The site to be bound here mixes two kinds of chemistry: a tyrosine and several small hydrophobic side chains lie among arginines, lysine and glutamate. A binder has to cover the nonpolar surface while accommodating the charges around it. The target is a resolvase/invertase-type recombinase catalytic domain-containing protein from Streptosporangiaceae, possibly just one domain of it, and the binder is a 79-residue helical minibinder. All the structures and binding effects below are computed, and however plausible they look, none has been measured.

Target: MITDDMLHTVLRRRAAGERVHDIRKDLIIPTGKRKGGNPSPASIYRALAGYEKSQAYPESAEAARAEFAELRLATG

Starting binder: MKASNRRRLRSLKRKLRRLARRYQAGGDSASDEAIISILEDAIDNLTIIENEPDDARSDDELEEILRDWEDFVLSVANS

Here is the predicted structure of the unmutated complex.
């Protein structure tokens, strides 16, 4: 339900001080039975917790940099 | 809300507090601090729902919400 694009949006806006409550209103589920709806707070926090756990390992930090570089090329 | 759903809410909050204590006992990494904050936000969300008027949400809506939070707890506990 939470796409990579949605997760990155939540990460950026939370870093700027916004709350999940406000951010979720701008997120639109792109496919599936819930298409067009907003993701639930629980699903957003689940994705955030997963991301933060991946940051606990040095290999995960290197993978995130590589993924970011790849994303930049795809959108550039 | 139904007494069974109120018991589910309290059980979720107890599990989240236990998880938060486990992380607090561990290291001081930025990732651990971020996870603790996420768990505290989850507890706040559940407390708000617990304190809403009994007719604020339908039984079907509450079931969906509780399932989502139960999935969250399982996800955090199983990593």
């Amino acid at each position: 339900m939470i796409t990579d694009d949605m997760l990155h949006t939540v990460l950026r806006r939370r870093a700027a001080g916004e709350r999940v409550h406000d951010i979720r209103k701008d997120l639109i589920i792109p496919t599936g039975k819930r298409k067009g709806g907003n993701p639930s707070p629980a699903s957003i926090y689940r994705a955030l917790a997963g991301y933060e756990k991946s940051q606990a390992y040095p290999e995960s930090a290197e993978a995130a940099r590589a993924e970011f570089a790849e994303l930049r090329l795809a959108t550039g | 809300m139904k007494a069974s759903n109120r018991r589910r809410l309290r059980s979720l909050k107890r599990k989240l507090r236990r998880l938060a204590r486990r992380y607090q006992a561990g290291g001081d990494s930025a990732s651990d601090e971020a996870i603790i904050s996420i768990l505290e936000d989850a507890i706040d969300n559940l407390t708000i729902i617990e304190n809403e008027p009994d007719d604020a949400r339908s039984d079907d809506e509450l079931e969906e919400i509780l399932r989502d939070w139960e999935d969250f707890v399982l996800s955090v506990a199983n990593s």

In the starting model, binder helix 2 lays I35 and I38 along the target helix running from Y45 to K53, while binder D41 pairs with target R14. Helix 3 adds W69 against target P41 and A42, and F72 against target Y45 and R46. Each variant is compared with the reference, meaning the best design so far. Substitutions are always in the binder, and target residues are marked as such.

The first variant combines N45→L and F72→D, and is predicted to weaken binding sharply. No reliable pose emerges. N45 on helix 2 only grazes target P41 and Y45, whereas F72 covers target Y45 and R46. Trading that ring for a small carboxylate plausibly costs packing, but the leucine could be just as responsible.

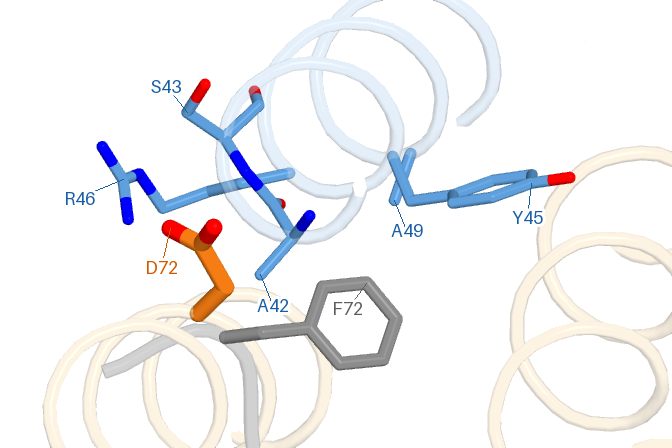
F72→D laid onto the earlier pose near target A42, Y45 and R46, with the old side chain gray, the new one orange and target residues blue. In every panel, a dashed line is a polar contact in that particular model; the text follows the consensus of the predictions, so the two can differ.

I35→K with E64→R also underperforms badly in silico, leaving the binder without a convincing placement. I35 rests against target E52 and K53, and E64 on helix 3 forms a salt bridge with target R34. The pair puts a charge at a packing position and sets arginine opposite arginine, either of which might do the damage.

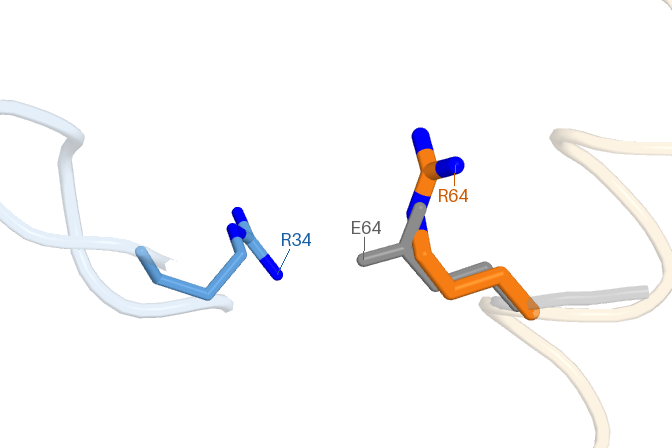
E64→R laid onto the earlier pose beside target R34.

D71→Y, on helix 3, leaves predicted binding essentially unchanged. The aspartate hardly reaches target R46, and the tyrosine packs against it. Aromatic rings often sit well on arginine, but this added contact brings no evident benefit, and the starting design remains the reference.

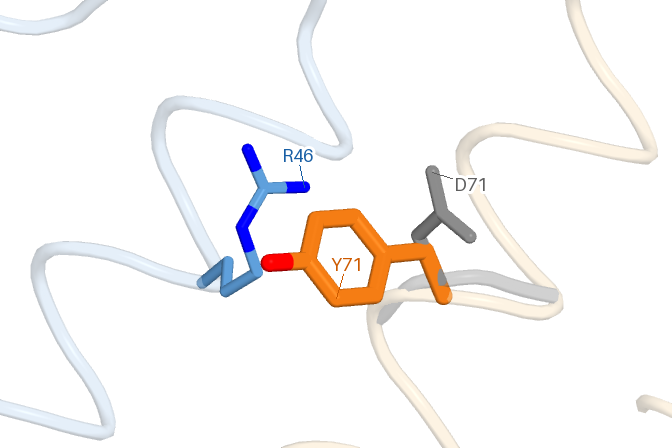
D71→Y next to target R46.

Making S31→Q, W69→A and S79→A together is predicted to weaken binding greatly, and no dependable complex results. In the reference, S31 hydrogen-bonds to the backbone of target E52, and the terminal S79 to target K53. Removing the W69 ring from target P41 and A42 is the largest loss of surface and a natural suspect, though it is not tested alone.

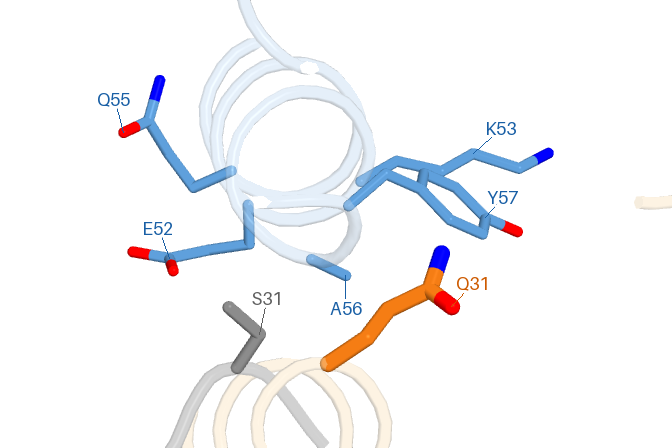
S31→Q near target E52, K53 and A56.

On its own, I35→H underperforms by a wide margin. Histidine keeps the contact with target E52 but loses target K53. Elsewhere, I38 comes off target A49, and two hydrogen bonds go: D41 to target Y45, and the V76 backbone to target K53. A flat, polar ring seems a poor replacement for a branched hydrocarbon between these helices.

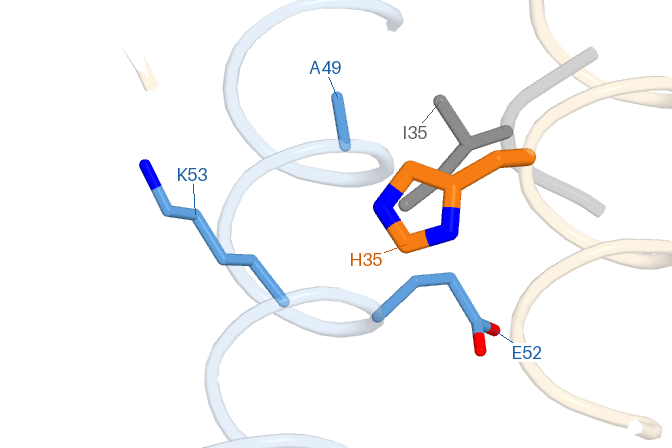
I35→H among target A49, E52 and K53.

For I38→E, the prediction is much weaker binding, with no trustworthy pose. Isoleucine here, mid-helix 2, packs against target Y45, L48 and A49. A glutamate would have to shed water against that largely nonpolar patch, with target E52 nearby, which probably explains the result.

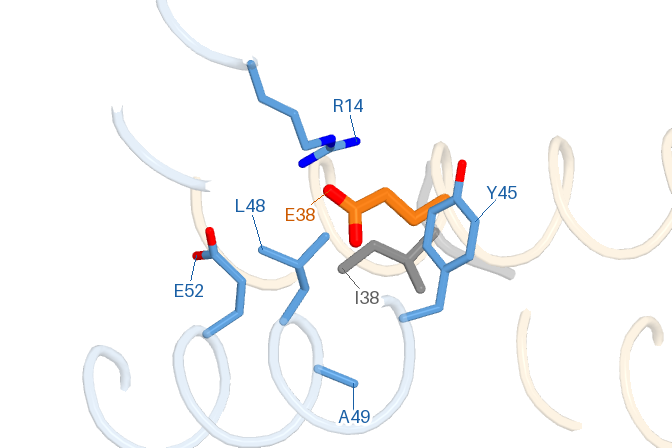
I38→E laid onto the earlier pose, facing target Y45, L48, A49 and E52.

The combination of I38→V, D71→E and V76→A outperforms the starting design in silico and becomes the reference. Valine keeps target L48 and A49 but no longer reaches target Y45. E71 still only brushes target R46, and A76 loses the backbone hydrogen bond to target K53.

The surrounding contacts rearrange. A42 now packs on target Y45, D41 adds a backbone hydrogen bond to it, and D32 hydrogen-bonds to target Y57, while S31, F72 and S75 each give up a contact. Helix 2 may be settling in differently, but no single substitution can be credited.

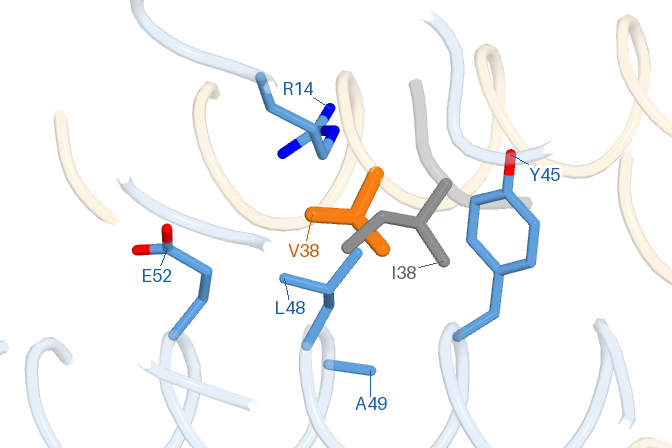
I38→V beside target Y45, L48 and A49.

D41→E paired with D68→N is predicted to weaken binding severely, and the model cannot place the binder with confidence. Both changes look conservative, but D41 ties together target R14 and Y45, and D68 on helix 3 hydrogen-bonds to target S40. An extra methylene could misalign the first network, and losing a charge could disturb the second.

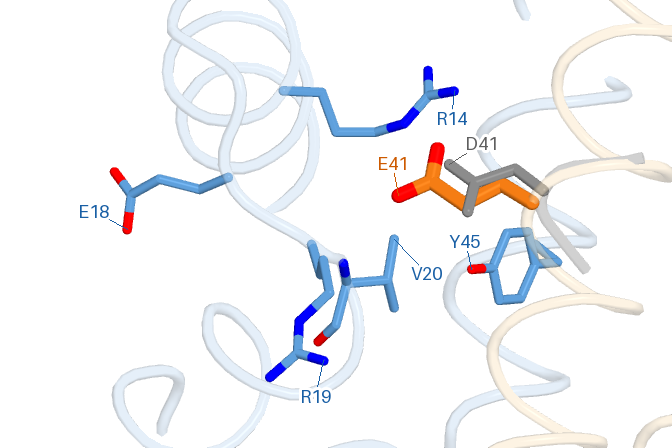
D41→E laid onto the earlier pose near target R14, V20 and Y45.

With I35→G, V38→P and D41→H, the binder underperforms heavily and has no credible pose. This strips the packing side chain from position 35 and removes the carboxylate facing target R14. Glycine and proline also tend to destabilize helices, so helix 2 itself may suffer.

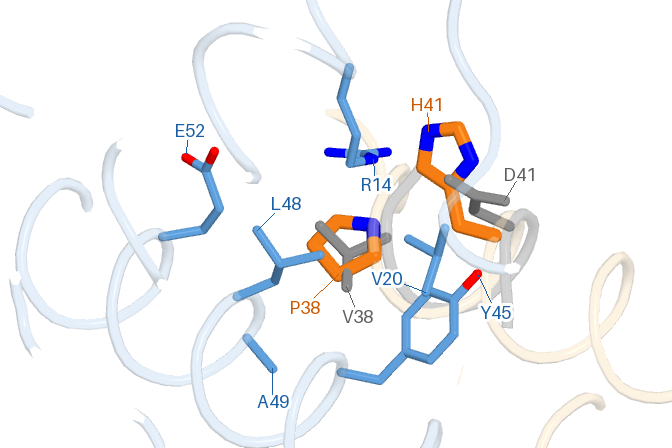
V38→P and D41→H laid onto the earlier pose near target R14, Y45, L48 and A49.

A variant carrying N45→L and R57→Y is likewise predicted to bind far more weakly, again without a settled pose. N45 packs on target Y45 in this reference, and the loop residue R57 lies close to target R24. Removing that like-charge pairing might be expected to help, so suspicion falls on the leucine, now present in two poor variants but alone in neither.

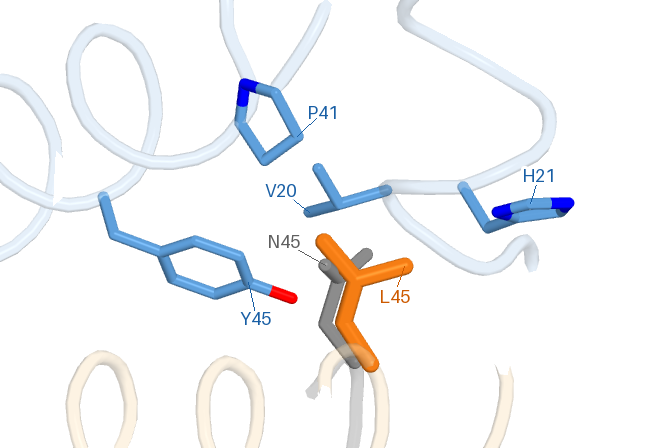
N45→L laid onto the earlier pose among target V20, H21, P41 and Y45.

Y23→H plus V38→P falls far short of the reference in silico, with no reliable complex. Y23 on helix 1 makes only glancing contact with target K53 and Y57. Proline is the likelier cause, since it lacks the backbone NH that helix 2 needs just where it meets target L48 and A49.

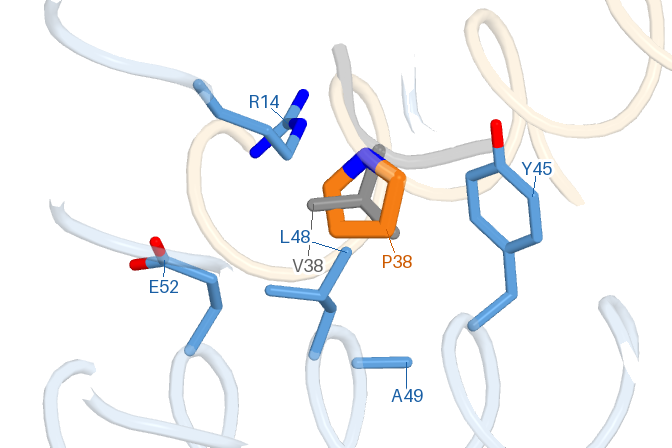
V38→P laid onto the earlier pose beside target Y45, L48 and A49.

V38→I together with W69→F is predicted to strengthen binding, and both are carried into the new reference. The restored isoleucine reaches target Y45 again and keeps target L48, while target A49 passes to I35. Phenylalanine covers the same target P41, A42 and Y45 as tryptophan, so the smaller ring appears sufficient.

S37 gains a hydrogen bond to target R14, and D41 gains one to the backbone of target V20. Contacts from D32 to target Y57 and from I48 to target R19 disappear, as does N45's packing on target Y45. How the gain divides between the two substitutions is unknown.

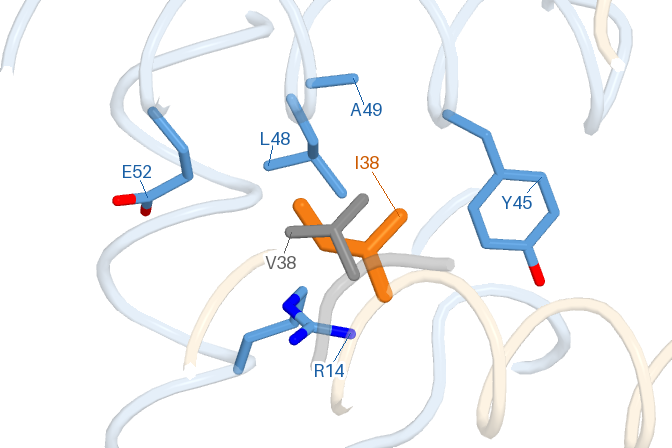
V38→I against target Y45, L48 and A49.

D41→S, I48→T and E64→D jointly underperform by a large margin. Serine retains the hydrogen bonds to target Y45 but loses target R14 and V20. Threonine at 48, farther along helix 2, swaps packing on target H21 for a hydrogen bond to target R19, and the shorter D64 no longer holds target R34. Two salt bridges vanish at once, and the new hydrogen bond apparently cannot compensate.

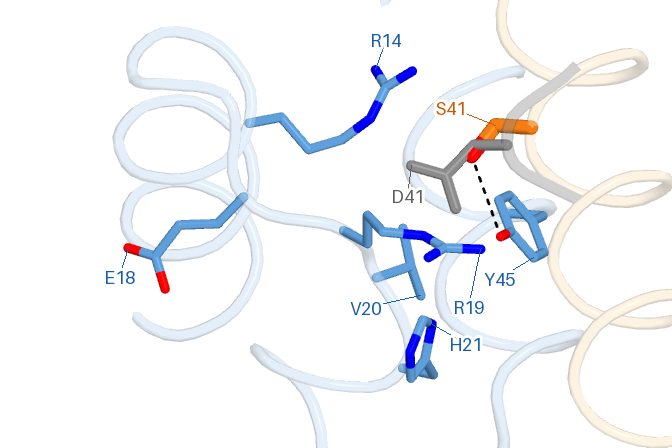
D41→S near target R14, V20 and Y45.

Much weaker binding is also predicted for Y23→F, N45→M and I48→E, which together shift the pose. Methionine packs on target V20, H21, P41 and Y45, but cannot replace asparagine's hydrogen bonds to target H21 and Y45. E48 scarcely meets target R19 and H21, and F23 has no steady contact. Broader packing at position 45 does not rescue this combination.

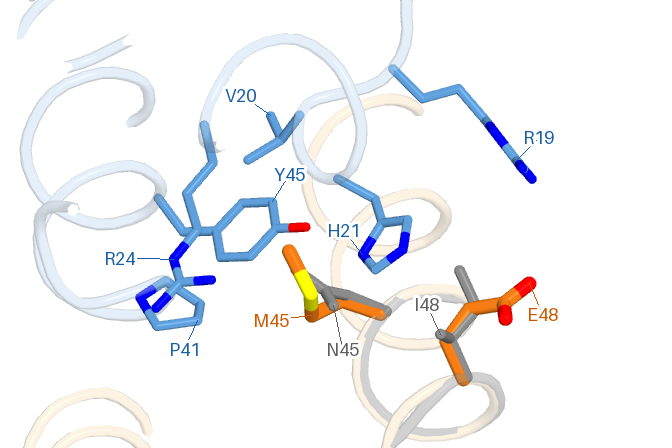
N45→M and I48→E near target R19, H21 and Y45, with the old binder laid onto the new pose.

Taken alone, I48→E underperforms in silico, though less drastically than the triple. Glutamate largely lets go of target H21, and N45's packing on that histidine is lost too, as is I35's on target A49. This suggests that nonpolar bulk at 48 helps seat the helix, and that the triple's other substitutions add their own cost.

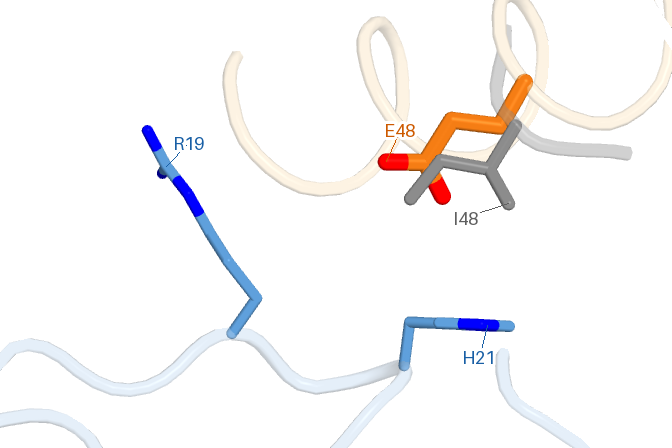
I48→E beside target R19 and H21.

N45→D is predicted to weaken binding substantially. Aspartate keeps a hydrogen bond to target Y45 and gains a salt bridge with target R19, while E71 gains another with target R46. However, position 45 loses target H21, and D41 loses target V20. Asparagine's amide can both donate and accept hydrogen bonds, and that may matter more here than extra charge pairs.

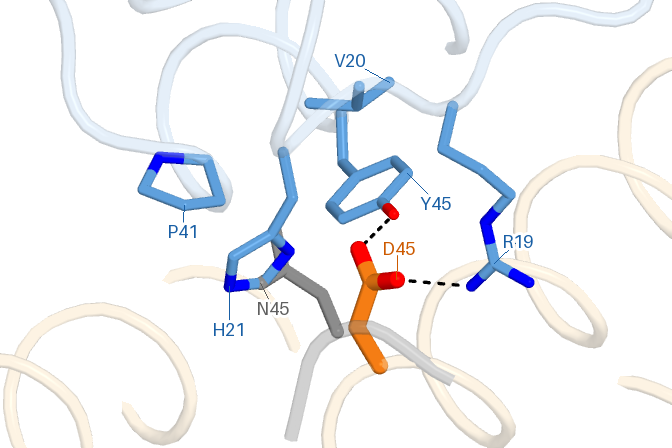
N45→D among target R19, V20, H21 and Y45.

Trimming the binder with I38→A makes it underperform severely, with no dependable pose. A methyl group presumably cannot fill the space against target Y45 and L48. Since valine is accommodated in an earlier reference, the requirement seems to be a hydrophobic side chain of at least moderate size.

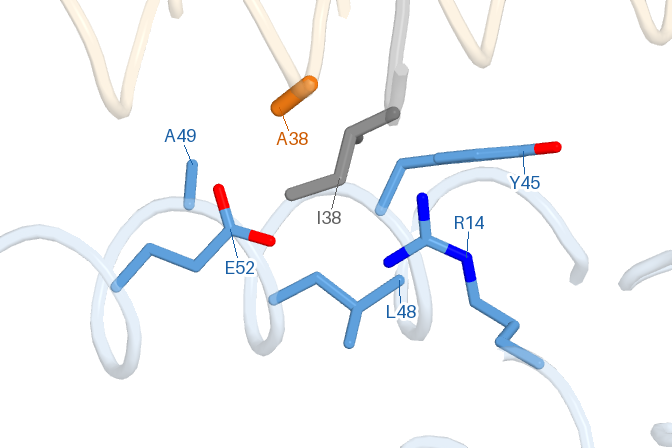
I38→A facing target Y45 and L48.

N45→I brings another large predicted loss of binding, and the placement becomes uncertain. Isoleucine offers no side-chain hydrogen bonds to target H21 or Y45. Read alongside the leucine, methionine and aspartate variants, this points to a position that wants a neutral polar group.

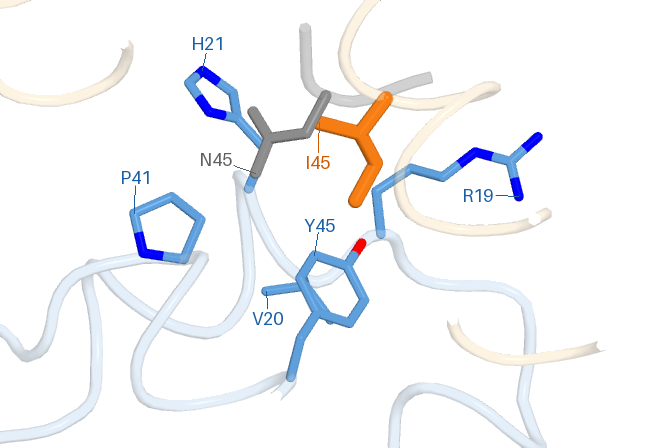
N45→I near target V20, H21, P41 and Y45.

E64→W outperforms the reference in silico and is kept. The salt bridge with target R34 gives way to packing on target R34 and S40. Nearby, I65 now packs on target P41, D68 packs on target S40, and E61 pairs with target R24, although D44 loses its salt bridge with target R19. The broad indole plausibly seats helix 3 against this target loop better than an exposed ion pair does.

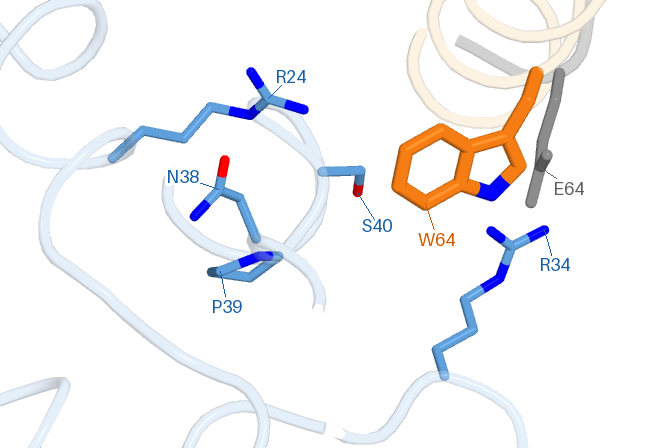
E64→W against target R34 and S40.

That variant is the best overall. It differs from the start by E64→W, W69→F, D71→E and V76→A, has a confidently modelled interface, and is predicted to bind much more strongly.

Final binder: MKASNRRRLRSLKRKLRRLARRYQAGGDSASDEAIISILEDAIDNLTIIENEPDDARSDDELEWILRDFEEFVLSAANS

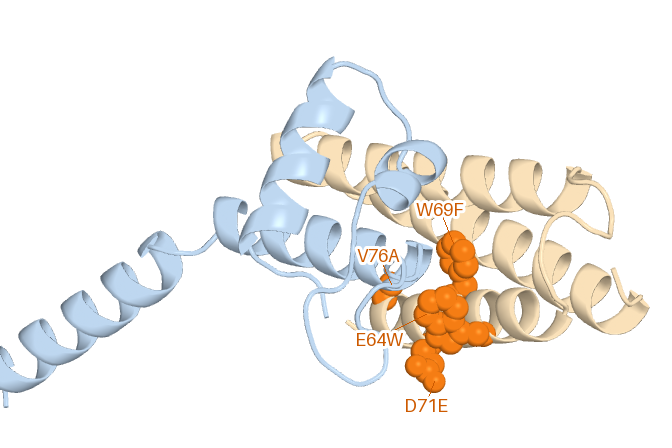
The final complex, with the target pale blue, the binder pale orange and the side chains that differ from the start as orange spheres.

For this target, the predictions favor branched hydrophobic side chains along helix 2: I35 against target A49 and E52, I38 against target Y45 and L48, and I48 against target H21. Between them they favor specific polar groups, with D41 linking target R14, V20 and Y45, and the neutral N45 linking target H21 and Y45. The case for N45 rests on single substitutions, while D41 is only ever changed in combination.

On helix 3, the favored design has aromatics at 64, 69 and 72, covering target R34, S40 to A42, Y45 and R46, with D68 engaging target S40 and R46. Position 71 appears tolerant. The predictions argue against polar or charged replacements at 35, 38 and 48, alanine at 38, a hydrophobe or acid at 45, and probably proline within helix 2. Despite the target's many arginines, an added salt bridge does not by itself signal stronger predicted binding.